The target was a bacterial inorganic diphosphatase, an enzyme that hydrolyses pyrophosphate. The site spanned several strands and their connecting loops, mixing aromatic, aliphatic and charged side chains. The binder was a nanobody, numbered sequentially along its chain. Binding was never measured, and all structures and outcomes came from computational prediction.

Target sequence: MVSMFTKAIDFLGKTVSVHIDRPLHTKHPKHGWVYELNYGFVPHTKSPDREELDVYVIGVNKPVEKFAGVCVTIIHRTNDDDNKLIVVSEDQKEYY

Starting nanobody: QVQLVETGGGLVQAGGSLRLSCAASGNIFRENDMGWFRQAPGKQRELVAAIIRIGTASYADSVKGRFTISRDNTKGSVYLQMNSLKPEDTAVYYCAAGRITRPEYIFDYWGRGTQVTVSS

Co-folded model of the target and the binder:
Amino acid sequence: MVSMFTKAIDFLGKTVSVHIDRPLHTKHPKHGWVYELNYGFVPHTKSPDREELDVYVIGVNKPVEKFAGVCVTIIHRTNDDDNKLIVVSEDQKEYY
Amino acid sequence: QVQLVETGGGLVQAGGSLRLSCAASGNIFRENDMGWFRQAPGKQRELVAAIIRIGTASYADSVKGRFTISRDNTKGSVYLQMNSLKPEDTAVYYCAAGRITRPEYIFDYWGRGTQVTVSS
Repeated sequence: MVSMFTKAIDFLGKTVSVHIDRPLHTKHPKHGWVYELNYGFVPHTKSPDREELDVYVIGVNKPVEKFAGVCVTIIHRTNDDDNKLIVVSEDQKEYY
Repeated sequence: QVQLVETGGGLVQAGGSLRLSCAASGNIFRENDMGWFRQAPGKQRELVAAIIRIGTASYADSVKGRFTISRDNTKGSVYLQMNSLKPEDTAVYYCAAGRITRPEYIFDYWGRGTQVTVSS
């Protein structure tokens, strides 16, 4: 039938709506660690670790809670298949 | 076999500087986020600085502005430049490789550690 997991490659080159739950400059609630980029996920997706597909938003110098941009690359980690999308604003896509 | 090797620790006077180096085997380096952790006696190991695969760095509040993490993708090495050292920075410092996720840090590879001692 259908794969139970979202394929990160299906987003490459496409506009992606992102929810940011770790906005730029915010502290992690357990560790007090500060996120130095906007880090979030694509809603309604399912990755192998049972979480939504992770997204780094780069090139945005302010904290945001939602973002729409272009997926310009995918970070793949082979030993646990942990993929992340790299999403930038539409006007920056040609720089990546 | 040792996959992460730290060097550069030692004894330094308060206000001084040290530079830690970590050599990582190429596959570990390329596939992972990298971090420096420290552990003082009787305390939990804490993440001091991390640098993700795309080069963005992040720091614990206690070291921000004084410490700088960097990575040299050509050499497969990670560095921690530690300036304005304080006695409270005294700890064993560990190089680690893994991943920084939205809920927490997951680090699978660890070096043996290098002692940093800051005297007053």

The first variant, I52F, presumably made the binder far inferior to the starting design, which remained the working design. Binder Ile52, in CDR2, had packed against target Tyr56, but with phenylalanine no reliable complex was predicted. The rigid ring may have been too bulky for this space.

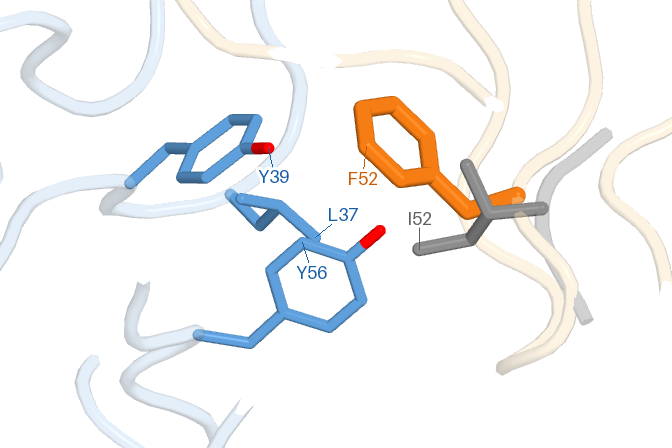
I52F near target Leu37, Tyr39 and Tyr56, with the old side chain gray, the new one orange and target residues blue. Each close-up shows one of several predicted models, with close polar atoms joined by dashes; the discussion ignores those that don't recur across predictions.

Given S58D+Y105H, the model expected greatly diminished binding. In CDR2, Ser58 had touched target Trp33 and hydrogen-bonded to the Val34 backbone, while Tyr105 in CDR3 had rested on target His31. The variant could not be placed with confidence, and neither mutation could be blamed individually.

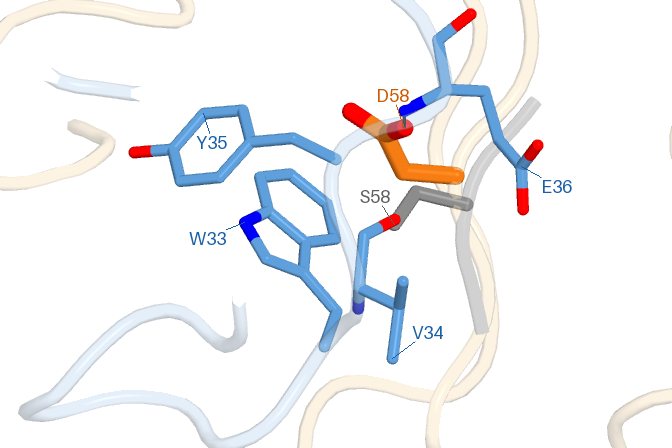
S58D near target Trp33, Val34, Tyr35 and Glu36.

Computationally, the binder carrying R102P bound very unfavorably compared with the working design. This CDR3 arginine had formed salt bridges with target Asp21 and Asp54, packed against Tyr39 and Phe41, and hydrogen-bonded through its backbone to Arg22 and Tyr35. Proline lacks the charge, reach and backbone NH of arginine, which probably explained why no credible pose emerged.

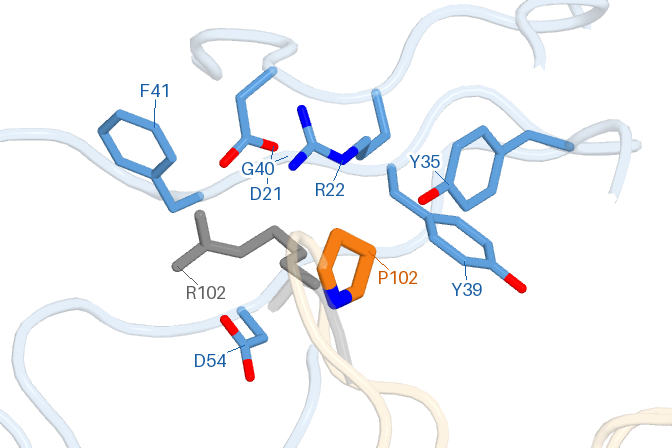
R102P near target Asp21, Arg22, Tyr35, Tyr39, Phe41 and Asp54.

The R99K variant was predicted to underperform the working design. Arg99 in CDR3 had paired with target Asp80 and Asp82 while lying against the like-charged Arg77. Lysine left the binding mode uncertain, suggesting that positive charge alone was insufficient here.

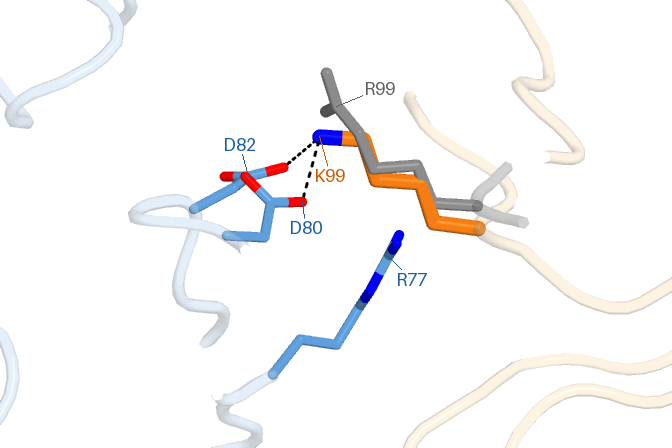
R99K near target Arg77, Asp80 and Asp82.

P103L presumably made the binder superior, and it entered the working design. Leucine kept the backbone hydrogen bond from this CDR3 position to target His28 and added packing against Glu51. The larger nonpolar surface, or a backbone freed from the proline ring, may have helped.

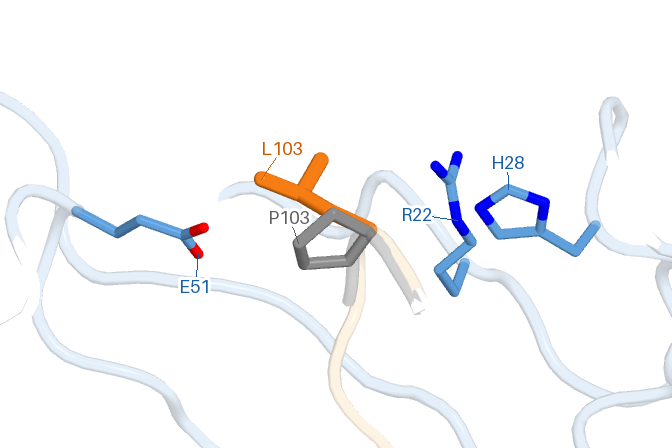
P103L near target Arg22, His28 and Glu51.

With R53Y, the model expected diminished binding. Arg53 in CDR2 had packed on target Ile75 and hydrogen-bonded to the His76 backbone. Tyrosine contacted Ile75 and Ile86 but lacked that bond, and neighboring binder Ile54 lost its packing on target Tyr56 and Ile75. The added hydrophobic contact apparently did not compensate.

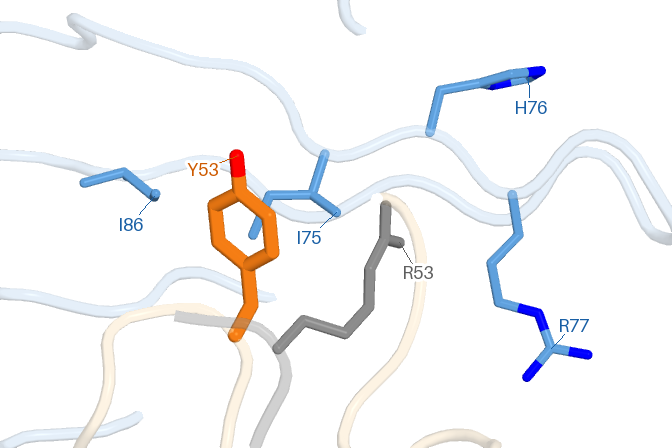
R53Y near target Ile75, His76, Arg77 and Ile86.

In the computation, R99N bound comparably to the working design and was not retained. Asparagine gave up the salt bridges to target Asp80 and Asp82, but stayed against Arg77 and hydrogen-bonded to Asp82 and Lys84. A neutral amide can partner both charges, so suitable hydrogen bonding may have mattered more than charge in this mixed patch.

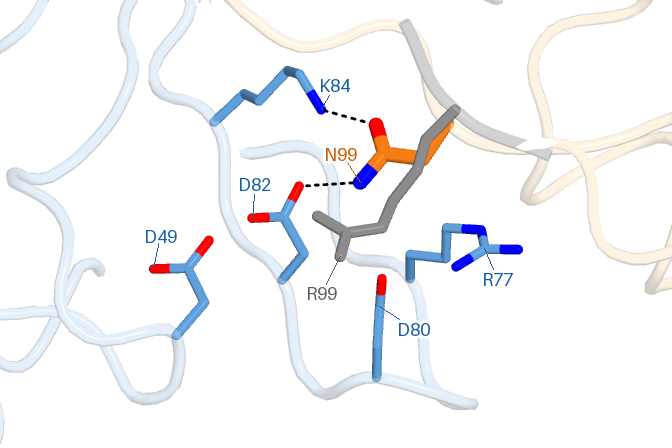
R99N near target Asp49, Arg77, Asp80, Asp82 and Lys84.

The binder carrying S58Y fell short of the working design in predicted binding. Tyrosine spread over target Trp33, Val34 and Tyr35 but lacked the serine's hydrogen bond to the Val34 backbone, and binder Ala50 lost contact with Trp33. A large ring probably fitted poorly so close to the target strand.

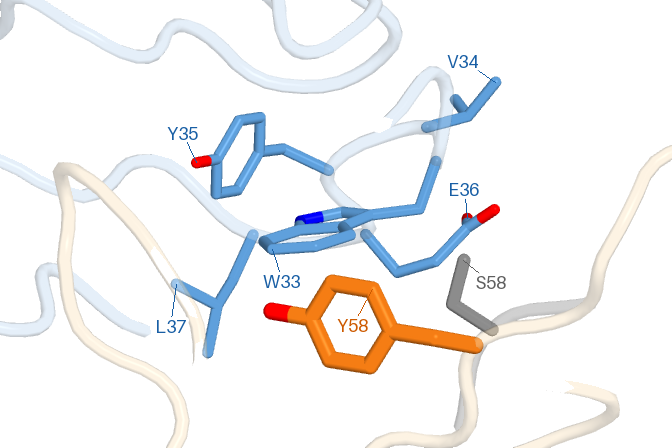
S58Y near target Trp33, Val34, Tyr35, Glu36 and Leu37.

R53V+Y109L presumably left the binder far inferior to the working design. Val53 still touched target Ile75 but, like tyrosine, made no bond to His76. In CDR3, Tyr109 had only grazed target Asn79, and leucine made no persistent contact. The change at position 53 was a plausible cause, although it was not isolated.

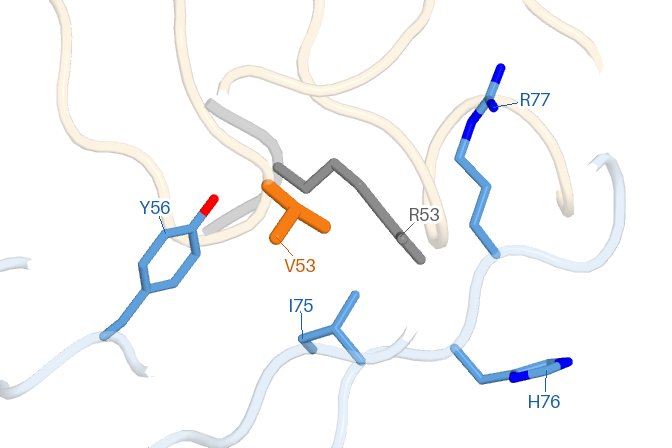
R53V near target Tyr56, Ile75, His76 and Arg77.

Given S58V, the model anticipated sharply diminished binding. Valine packed on target Trp33 and Tyr35 but could not supply a side-chain hydrogen bond. Binder residues 57 and 59 gained backbone bonds to target Glu36 and Val34, while Ala50 and Tyr105 lost their packing on Trp33 and His31. The branched, nonpolar side chain may have shifted CDR2 unproductively.

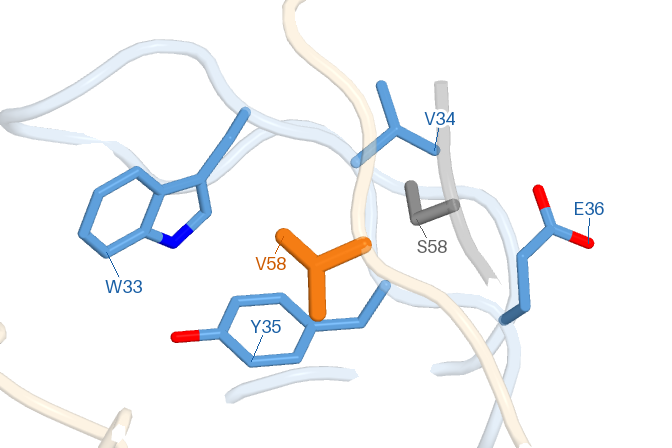
S58V near target Trp33, Val34, Tyr35 and Glu36.

Computationally, Y59I+I100E bound favorably compared with the working design, and both mutations were carried forward. Position 59 in CDR2 went from no stable contact to a marginal one with target Trp33. In CDR3, Ile100 had only brushed the surrounding aromatic residues, whereas glutamate hydrogen-bonded to target His28 and Tyr56, packed against Tyr35 and Tyr39, and made backbone bonds to Tyr39 and Lys84. Histidine and tyrosine offer donors to a carboxylate, so Glu100 was the likelier contributor, though it was never tested alone.

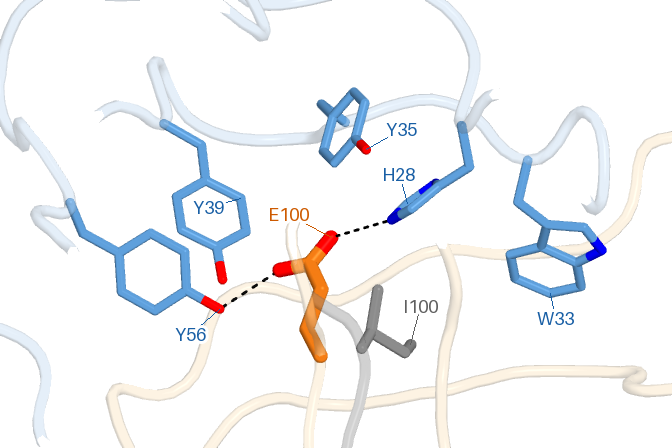
I100E near target His28, Trp33, Tyr35, Tyr39 and Tyr56.

The L103Y+E104S variant matched the working design in predicted binding and was set aside. Leu103 had by then packed on target Pro29 and bonded to the Lys30 backbone, whereas tyrosine hydrogen-bonded to Glu51 and, through its backbone, to His28. Serine gave up most of the contact Glu104 had made with target Lys30 and His31. Gains and losses along this stretch of CDR3 may have cancelled.

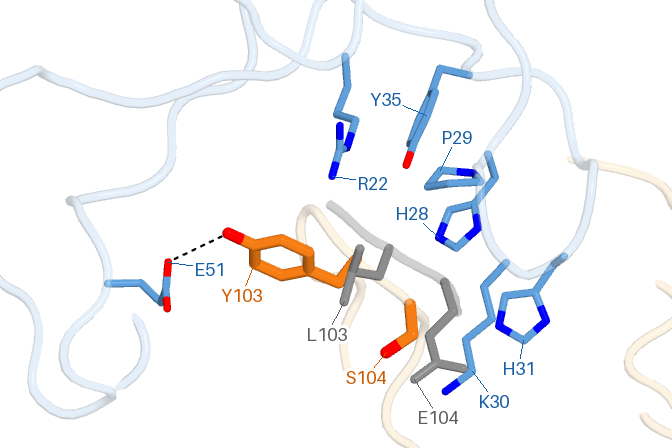
L103Y+E104S near target His28, Pro29, Lys30, His31 and Glu51.

S58N+Y109F presumably left the binder on par with the working design, which was kept. Asparagine packed on target Trp33 as serine did, and phenylalanine replaced the hydrogen bond from Tyr109 to target Asn79 with packing. A small, neutral, polar residue thus seemed acceptable at position 58, at least in this pairing.

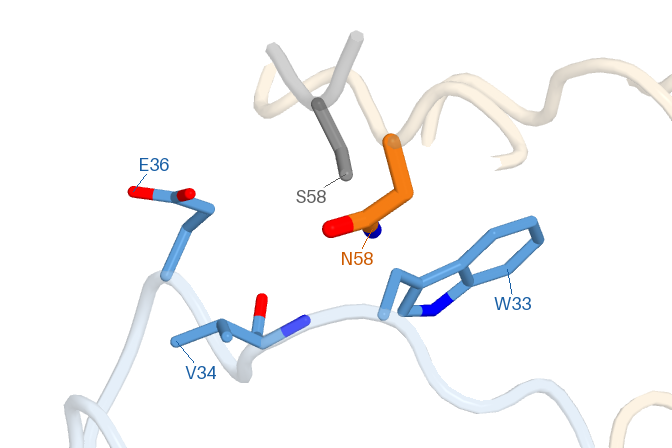
S58N near target Trp33, Val34 and Glu36.

For R53W, the model expected greatly diminished binding. Tryptophan covered target Thr73, Ile75 and Ile86, but the bond to the His76 backbone disappeared and binder Ile54 lost contact with Ile86. All three replacements of Arg53 had kept Ile75 and lost that bond, suggesting that hydrophobic packing could not substitute for a long, flexible hydrogen-bond donor.

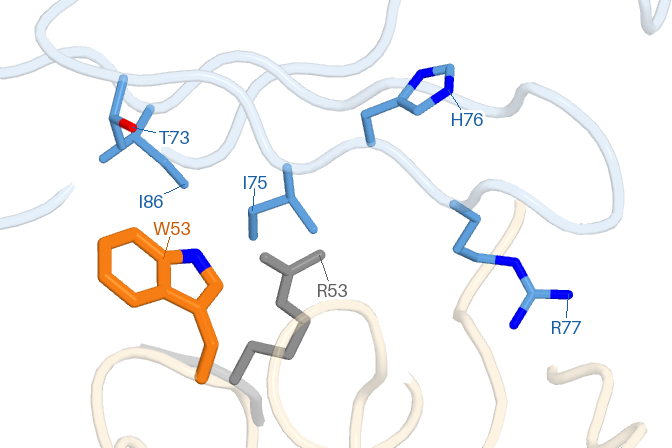
R53W near target Thr73, Ile75, His76, Arg77 and Ile86.

In the prediction, A50V+Y105D bound much less favorably than the working design. Both positions gained contact: Val50 in CDR2 packed on target Trp33 and Asp105 hydrogen-bonded to target His31, where the original residues had touched only lightly. However, binder Glu100 lost its bond to target Tyr56, and Arg102 its packing on Arg22. The local contacts did not explain the decline, although CDR3 may have been displaced.

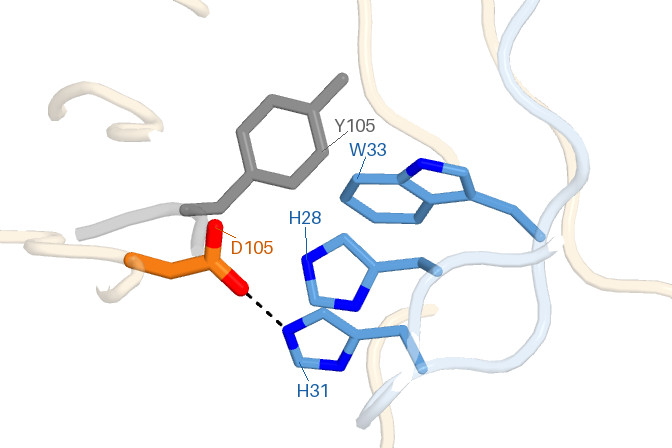
Y105D near target His28, His31 and Trp33, with the old binder superimposed on the new pose.

The binder carrying I54V was predicted to underperform the working design. Valine, one methylene group smaller, still packed on target Ile86 from CDR2, while binder Thr56 lost contact with target Leu37 and Glu100 lost its bond to His28. The unchanged local contact offered no clear explanation.

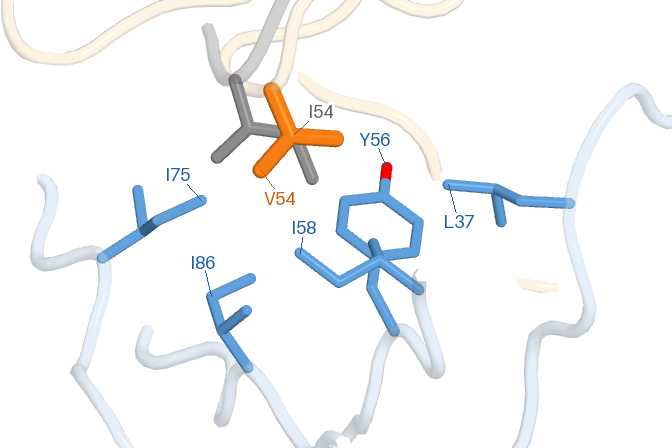
I54V near target Leu37, Tyr56, Ile58, Ile75 and Ile86.

I52L presumably made the binder superior to the working design and was adopted. Leucine packed on target Leu37 and Tyr56 just as isoleucine had, and binder Ser58 gained a hydrogen bond to target Glu36. Taken with the phenylalanine result, this suggested a space suited to a medium aliphatic side chain, in which moving the branch point improved the fit.

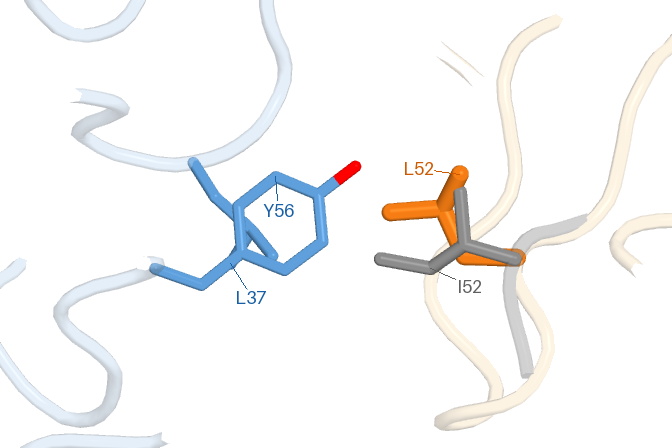
I52L near target Leu37 and Tyr56.

The best design overall carried I52L+Y59I+I100E+P103L. It was predicted to bind far better than the starting nanobody, with a confidently modelled interface.

Final sequence: QVQLVETGGGLVQAGGSLRLSCAASGNIFRENDMGWFRQAPGKQRELVAAILRIGTASIADSVKGRFTISRDNTKGSVYLQMNSLKPEDTAVYYCAAGRETRLEYIFDYWGRGTQVTVSS

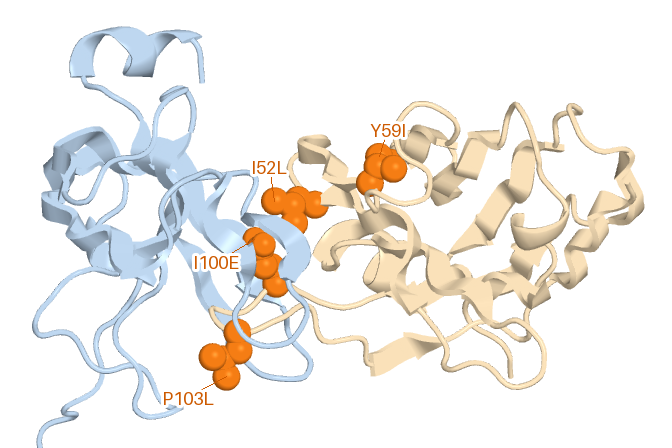
The final complex, with the target pale blue, the binder pale orange and side chains differing from the start as orange spheres.

The predictions favored an interface centered on CDR3. Binder Arg102 bridged target Asp21 and Asp54, and Glu100, introduced together with Ile59, accepted hydrogen bonds from target His28 and Tyr56. Leucine was preferred to proline at position 103, beside the target's Pro29 loop. Position 99 suited arginine or asparagine, either able to bond within the charged patch around target Asp82.

In CDR2, the predictions favored leucine at position 52 against target Leu37 and Tyr56, isoleucine over valine at 54, and a small, neutral, polar residue at 58 beside target Trp33. Arginine remained the preferred residue at 53, against target Ile75, although its bond to His76 was absent from the final model. The models argued against aromatic rings at 52, 53 and 58, valine at 58, lysine at 99 and proline at 102. They also disfavored the pairs S58D+Y105H, R53V+Y109L and A50V+Y105D. Additional packing was a poor guide when it came at the expense of hydrogen bonds or neighboring contacts.